# Designing a minibinder for a halobacterial nuclear transport factor 2 family protein

The target is a nuclear transport factor 2 family protein from Halobacteria.

Target sequence: MSGSLEERLTRLEYREEIRELRATYCYRTDRRDWDGYAALFTEDAHLDFGPVGEFDGWEEIRGFAEHVVGANHPFLSHMLHNPIIDVDVEAGTATGQWYFEVPCTFEDGSAGWIQGTYDDEYVREDGEWLFASIVADFNYFADYEEGWADVVADR

Starting binder sequence: MRRRRRMTKDEQFARWLLRFLAANLAGLKAAEDAGDDAAVELYKKRLDELDFLFENSRDEAIEHARRSAGKSSERADEVFRLYLELRG

Computed backbone of the complex, before any changes:
């Protein structure tokens, strides 16, 4: 296993760049920058959002962001936590695991929470990190007044 | 004494999805009653966007939403029935 000082520094720098990529995802979604959102993905990227659906490529991914996320939530704010990021410097690939927590509103003025995990795959193209794949596993879609007390965990 | 049944992830999603239907159907009705043509067009567009969601959702989740609407939630049943009438 290579452990050169240069390779170790590159791995750390790549982890920071991936943290910024994932944060940029959150800001572009919350600020309704759908073209900027789609630009974070490779041309053939795949989203698997479980019961919400699966989306392939820029047009479908942009459509999901604008027409599903944006259109149904007048307000939402993506809060991401507890990243585990694993970088393969030589391959120019990486994986990431994140918790997400999204307080949001609905058209009727009520509030809710969306919570779960992301499992990401990243690739480095032309000096930039991009999403190649996101798998979302939702723990709950909770109305504020009812909360998540009735949620059943897999374990 | 009565205890609420625990909800699965798919049941929570079904409720969440039906919430969007209810809000947009209510908005459309209010806009029609007010004669607000711009709002009518807005809500029709949003209902078309919900069709996009249904087309791209997994079949299992859609079927679960339909069963939940017909099973235990009077509000969910009413909303899903109105959605089907609107699409028809």
């Amino acid at each position: 296993m290579s452990g050169s000082l240069e390779e170790r520094l590159t791995r750390l720098e790549y982890r920071e760049e991936i943290r910024e990529l994932r944060a940029t995802y959150c800001y572009r979604t919350d600020r309704r920058d759908w073209d900027g959102y789609a630009a974070l993905f490779t041309e053939d990227a795949h989203l698997d959002f479980g019961p919400v659906g699966e989306f392939d490529g820029w047009e479908e991914i942009r459509g999901f962001a604008e027409h599903v996320v944006g259109a149904n939530h007048p307000f939402l704010s993506h809060m991401l936590h507890n990243p585990i990021i694993d970088v393969d410097v030589e391959a120019g690939t990486a994986t990431g695991q994140w918790y997400f927590e999204v307080p949001c509103t609905f058209e009727d003025g009520s509030a809710g929470w969306i919570q779960g995990t992301y499992d990401d795959e990243y690739v480095r193209e032309d000096g930039e990190w991009l999403f190649a794949s996101i798998v979302a596993d939702f723990n709950y879609f909770a109305d504020y007044e009812e909360g998540w007390a009735d949620v059943v965990a897999d374990r | 004494m009565r205890r609420r049944r625990r909800m699965t992830k798919d049941e929570q999603f079904a409720r969440w999805l039906l919430r969007f239907l209810a809000a947009n159907l209510a908005g459309l009705k209010a806009a029609e009653d007010a004669g607000d043509d711009a709002a009518v067009e807005l809500y029709k567009k949003r209902l078309d966007e919900l069709d996009f969601l249904f087309e791209n959702s997994r079949d299992e989740a859609i079927e679960h939403a339909r069963r939940s609407a017909g099973k235990s939630s009077e509000r969910a049943d009413e909303v899903f029935r109105l959605y089907l009438e609107l699409r028809g």

All structures and binding outcomes described here are computed by a predictive model, not measured.

## Position 16 and the second helix

The first variant carries p.Trp16Arg, in the binder's first helix. The starting design, our initial baseline, has no reliable docking position, so Trp16 has no assignable partners. According to the prediction, the mutation makes the binder worse at holding the target. The variant also fails to dock convincingly, leaving no contacts to explain the loss. Trp16 stays.

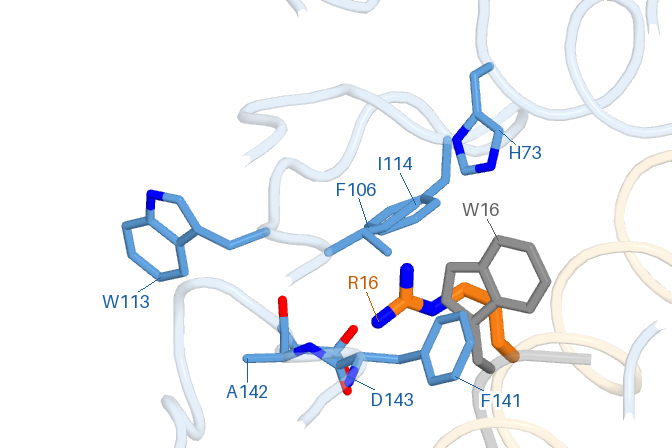
Close-up of p.Trp16Arg with target His73, Phe106, Ile114 and Phe141, showing the old side chain in gray, the new one in orange and target residues in blue. Throughout, dashed lines are the polar contacts of just the one model drawn; a bond that most other predictions lack is treated as absent in the text.

The mutation p.Asn56His lies in the second helix, where Asn56 likewise has no dependable contacts. Predicted affinity after the change stands above that of the baseline. A pose now emerges with His56 against target Phe55, perhaps because its ring offers a broader packing surface than an amide. This variant becomes the baseline.

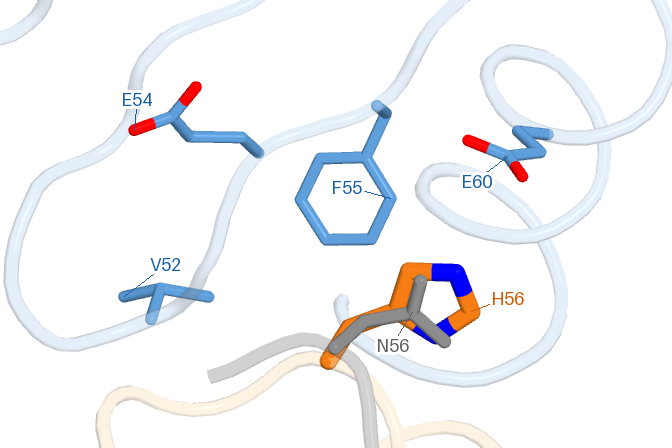
The p.Asn56His site with target Val52, Glu54, Phe55 and Glu60.

Farther along that helix, p.Ala61Tyr replaces an alanine that just grazes target Pro51. In silico, it should lower affinity sharply. The binder no longer settles on the target, possibly because the site lacks room for so large a ring. Ala61 is retained.

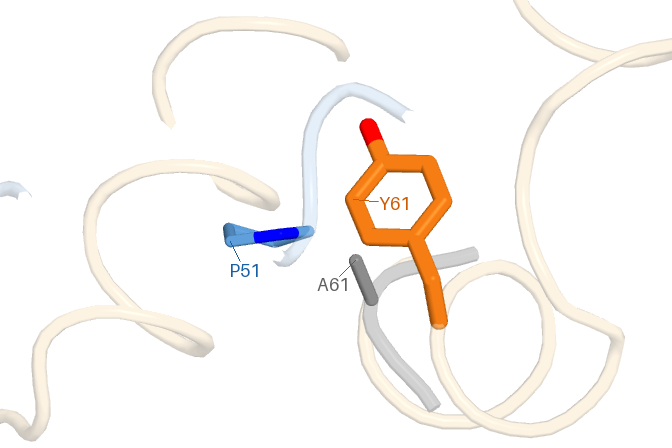
The p.Ala61Tyr site with target Pro51.

In p.Leu50Asn, an amide replaces a second-helix leucine that has only a glancing contact with target Asn72. The model finds essentially no change in affinity. Asn50 hydrogen-bonds to target Asn72 and the backbone of His67, but binder Phe52 leaves target Gly63 and Phe64. Gains and losses may cancel, and the baseline keeps Leu50.

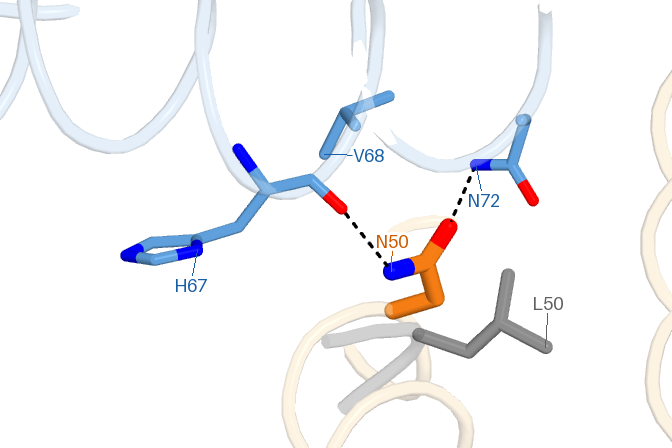
The p.Leu50Asn site with target His67, Val68 and Asn72.

The next variant combines p.Arg6Asn with p.Leu50Arg. Arg6, in the binder's amino-terminal loop, hydrogen-bonds to the backbone of target Val152, while Leu50 brushes target Asn72. The variant is expected to bind far less tightly than the baseline. No credible pose remains, and the effects of the two mutations cannot be separated. Both are dropped.

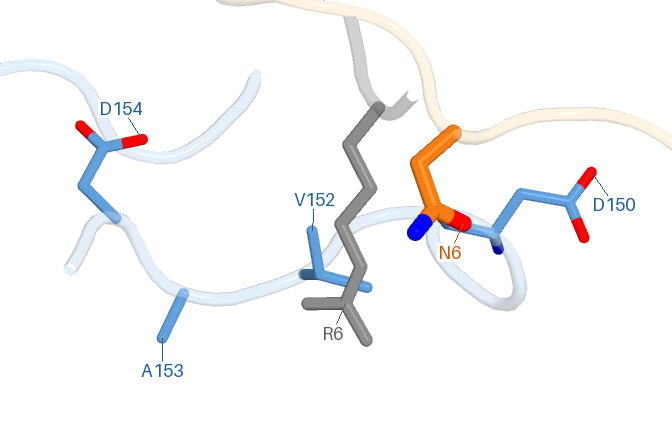
The p.Arg6Asn site with target Asp150, Val152 and Asp154.

The mutation p.Ser57Leu alters a second-helix serine that hydrogen-bonds to the backbone of target Val52 through both its side chain and its main chain. Versus the baseline, this variant is probably the stronger binder. Leu57 gives up those bonds and packs against target Pro51, a suitably nonpolar partner. The pose also shifts: binder Met7 pairs with the backbone of target Asp150 and Val152, and binder Lys9 forms a salt bridge with target Asp154. The benefit may therefore be partly indirect. Leu57 joins the baseline.

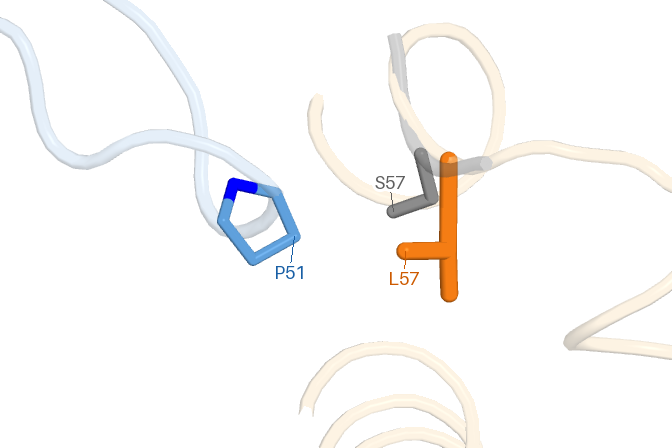
The p.Ser57Leu site with target Pro51, with the old binder superimposed on the new pose.

Two second-helix residues change together in p.Glu49Ser and p.Leu53Met. Glu49 lies against target Gly63 and His67, and Leu53 against target Phe55, Phe64 and Val68. According to the prediction, the pair makes the binder much worse at holding the target. Ser49 hydrogen-bonds to His67, while Met53 keeps Val68 and reaches target Asn72 but leaves both phenylalanines. Lost hydrophobic packing is a plausible cause, although neither mutation is isolated. The baseline stands.

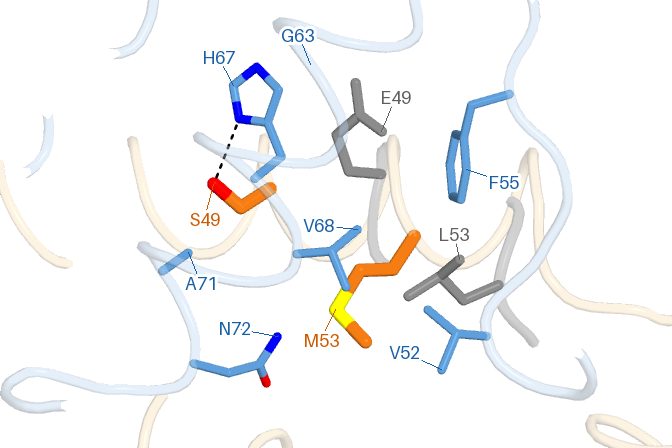
The p.Glu49Ser and p.Leu53Met sites with target Phe55, Gly63, His67, Val68 and Asn72.

## The first helix

The mutations p.Arg19Ile and p.Phe20Leu affect neighbors in the first helix. Arg19 rests on target Phe106 and forms a salt bridge with target Asp143, and Phe20 contacts target Asn72, His73 and Phe106. Computed affinity falls far below that of the baseline. The docking becomes uncertain, which could reflect the missing charge, the missing ring or both. Neither mutation is kept.

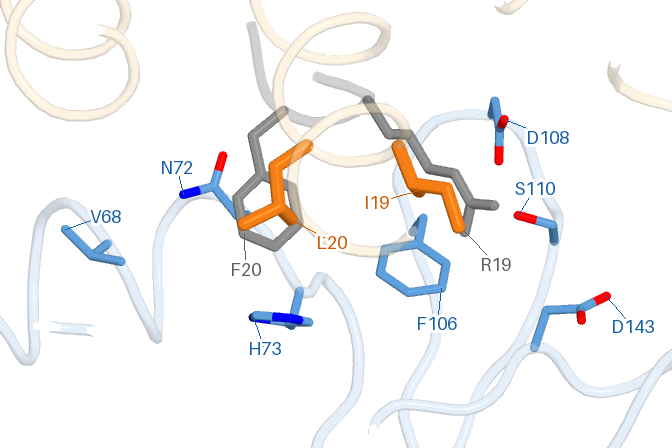
The p.Arg19Ile and p.Phe20Leu sites with target Asn72, His73, Phe106 and Asp143.

Another variant pairs p.Phe20Leu with p.Ala23Arg, changing the same ring and an alanine that sits against target Glu107. In silico, this should lower affinity greatly. Again there is no trustworthy pose, even though arginine could in principle pair with Glu107. Suspicion falls on the shared loss of Phe20, but that mutation is never tested alone. The baseline is unchanged.

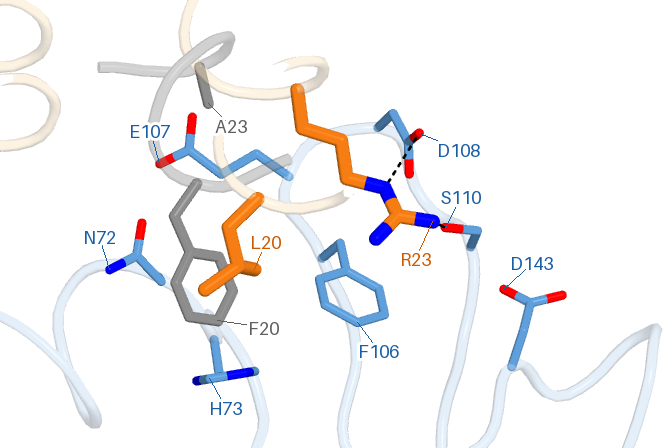
The p.Phe20Leu and p.Ala23Arg sites with target Asn72, His73, Phe106 and Glu107.

Near the start of the helix, p.Asp10Leu replaces a carboxylate that lies against target Pro51. The model finds a gain in affinity. Leu10 makes no persistent contact with the target, although binder Lys9 now packs on target Phe141. The contacts give no clear explanation; removing a charge from beside a nonpolar ring may help, as may leucine's greater preference for helices. Leu10 is carried forward.

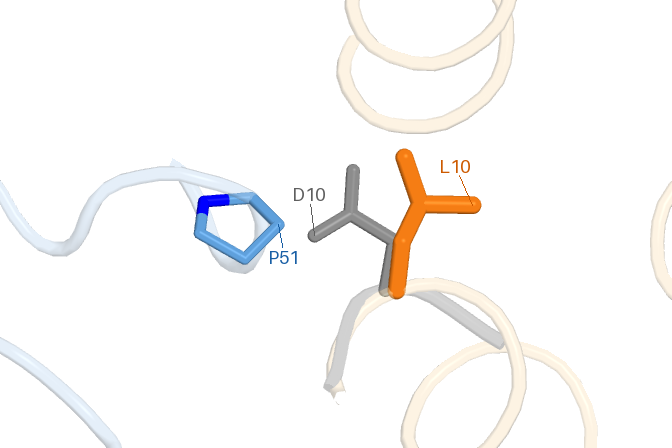
The p.Asp10Leu site with target Pro51.

The next variant joins p.Trp16Arg to p.Leu53Trp. In the current baseline, Trp16 nestles among target His73, Cys104, Phe106, Gly112, Ile114, Phe141 and Ala142 and hydrogen-bonds to Asp143. Leu53, on the second helix, contacts target Val52, Phe55, Phe64 and Val68. The variant is predicted to bind far less tightly than the baseline, and it has no reliable pose. Arginine probably suits the largely nonpolar pocket poorly, consistent with its earlier result alone, but a bulky Trp53 may also contribute. Both are discarded.

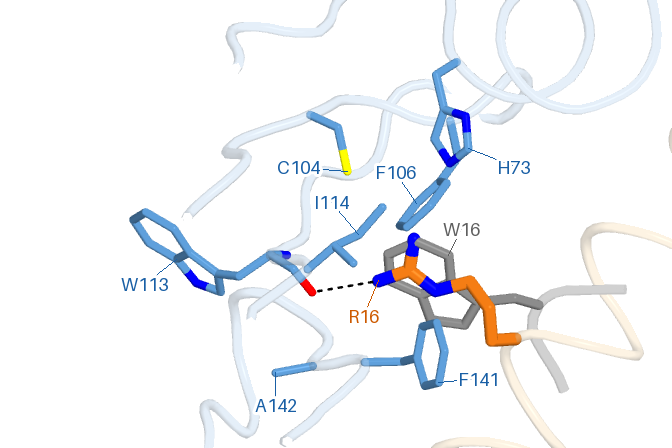
The p.Trp16Arg site with target His73, Cys104, Phe106, Ile114 and Phe141.

The mutation p.Lys9Phe removes a lysine that forms a salt bridge with target Asp137, hydrogen-bonds to the backbone of Phe138 and packs on Phe138 and Phe141. Versus the baseline, the variant is probably an equally good binder. Phe9 contacts target Pro51, Val52 and both phenylalanines, while binder Arg15 loses its salt bridges to target Asp143 and Glu146. Added packing appears to offset the lost polar bonds. Lys9 remains.

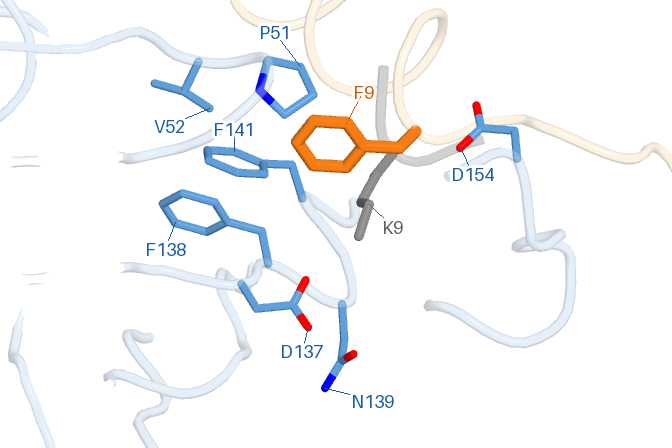
The p.Lys9Phe site with target Pro51, Val52, Asp137, Phe138 and Phe141.

With p.Asn24Ser, the binder shortens a side chain that hydrogen-bonds to target Asn72. According to the prediction, it is no better or worse at holding the target. Ser24 hardly reaches Asn72, but binder Arg46 now hydrogen-bonds to that residue and pairs with target Glu107, which may compensate. The baseline keeps Asn24.

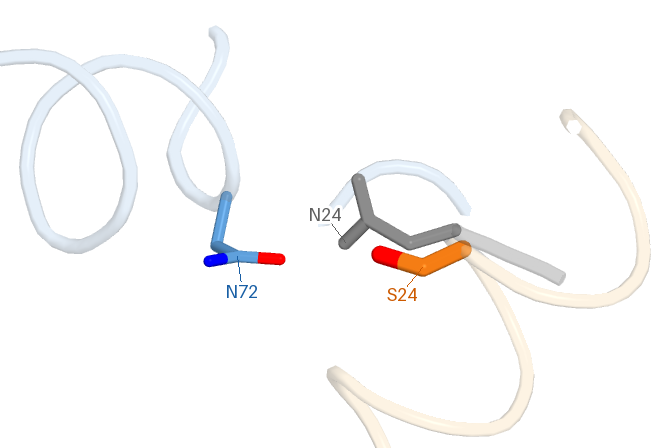
The p.Asn24Ser site with target Asn72.

## The second helix and the amino-terminal region

In the second helix, p.Glu49Trp replaces a glutamate that now touches only target His67. Modelled affinity after the mutation stands above that of the baseline. Trp49 spreads across target Phe55, Glu60, Gly63, Phe64, His67 and Val68. Glycine has no side chain, so Gly63 probably leaves a hollow on the target's helix where the flat indole can lie among nonpolar neighbors. This variant becomes the baseline.

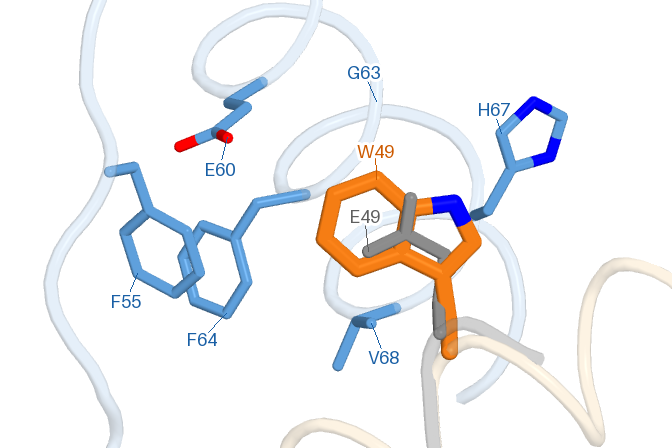
The p.Glu49Trp site with target Phe55, Glu60, Gly63, Phe64, His67 and Val68.

The mutation p.Trp49Tyr puts a different aromatic side chain on that same patch. In silico, it should lower affinity. Tyr49 retains target Gly63, His67 and Val68 but loses Phe55, Glu60 and Phe64. A single ring apparently cannot span the surface that the indole covers, so Trp49 stays.

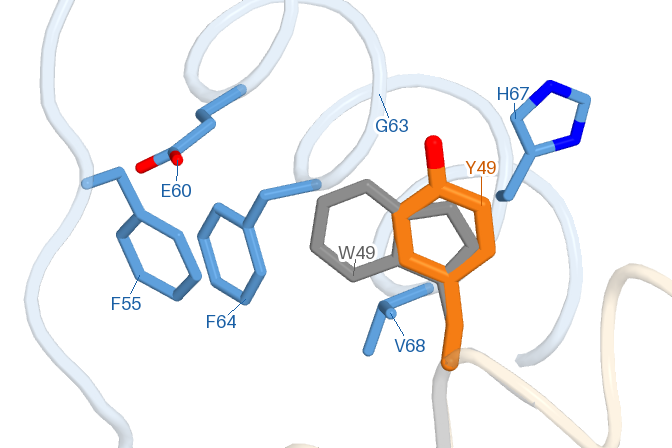
The p.Trp49Tyr site with target Phe55, Glu60, Gly63, Phe64, His67 and Val68.

The variant with p.Arg6Pro and p.Arg46Asn changes a loop arginine resting on target Val152 and a second-helix arginine resting on target Ala71. The model finds a gain in affinity. Pro6 packs against target Asp150, Asn46 hydrogen-bonds to target His67, and binder Leu53 regains contact with target Val52. Proline may stiffen the loop and the new hydrogen bond may steady the helix, but the credit cannot be divided. Both mutations enter the baseline.

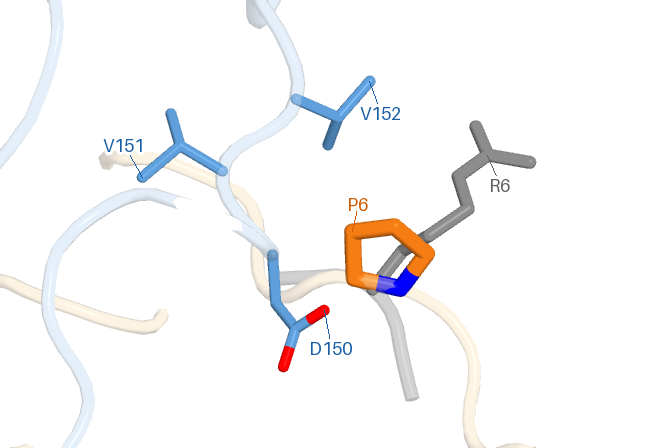
The p.Arg6Pro site with target Asp150, Val151 and Val152.

Early in the first helix, p.Arg15Lys alters an arginine that forms salt bridges with target Asp143 and Glu146. The variant is expected to bind about as well as the baseline. Lys15 makes the same pairings, suggesting that either long, positive side chain serves this acidic spot. Arg15 is retained.

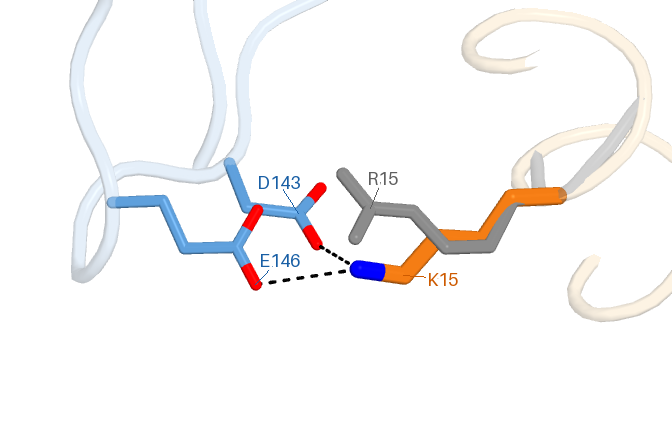
The p.Arg15Lys site with target Asp143 and Glu146.

The reverse exchange, p.Lys9Arg, affects a lysine that pairs with target Asp137, hydrogen-bonds to the backbone of Phe138 and lies against Asp154. Versus the baseline, the variant is probably an equally good binder. Arg9 preserves these contacts and adds a salt bridge to Asp154, which may be worth little if it is exposed to water. Lys9 stays.

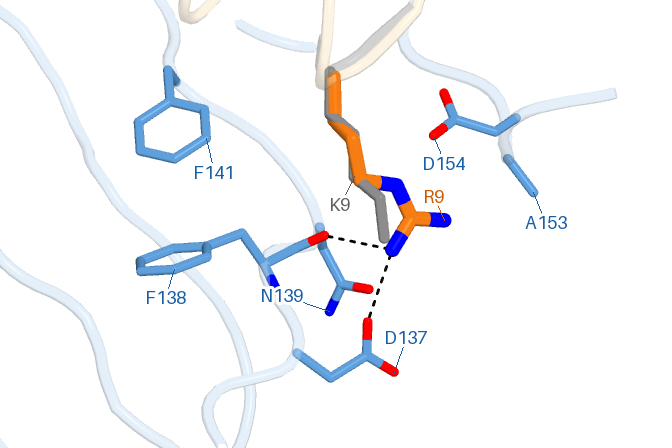
The p.Lys9Arg site with target Asp137, Phe138 and Asp154.

## What the target wants from a binder

The best design carries p.Arg6Pro, p.Asp10Leu, p.Arg46Asn, p.Glu49Trp, p.Asn56His and p.Ser57Leu. It is predicted to bind far better than the starting design and has a confidently modelled interface.

Final binder sequence: MRRRRPMTKLEQFARWLLRFLAANLAGLKAAEDAGDDAAVELYKKNLDWLDFLFEHLRDEAIEHARRSAGKSSERADEVFRLYLELRG

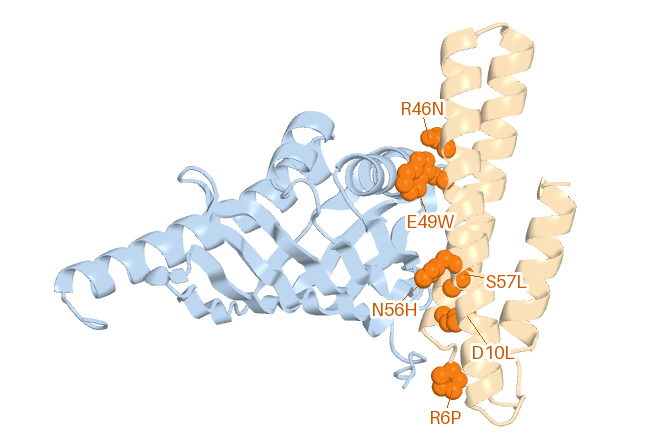
The final complex, with the target in pale blue, the binder in pale orange and side chains that differ from the start as orange spheres.

The predictions favor a binder that covers two largely hydrophobic patches. On the first helix, Trp16 fills the pocket lined by target His73, Cys104, Phe106, Ile114 and Phe141, with Phe20 packing beside it. On the second, Trp49 lies over target Gly63 and Phe64, and Leu53 meets target Val52, Phe55, Phe64 and Val68. Binder His56 and Leu57 extend this surface to target Pro51.

Around these patches, the predictions are compatible with positive side chains at binder positions 15 and 19, facing target Asp143 and, for position 15, Glu146. Position 9 accepts lysine, arginine or phenylalanine, and positions 24 and 50 tolerate the polar replacements serine and asparagine, respectively. Leucine is favored over aspartate at position 10, and Pro6 and Asn46 are supported as a pair.

The predictions argue against arginine at binder position 16, a smaller ring at 49 and a bulky tyrosine at 61. Replacing Arg19, Phe20 or Leu53 also looks risky, although that evidence comes only from double mutants. An extra hydrogen bond or salt bridge does not by itself ensure higher predicted affinity; the most readily explained gain comes from a side chain that covers more of the target's nonpolar surface.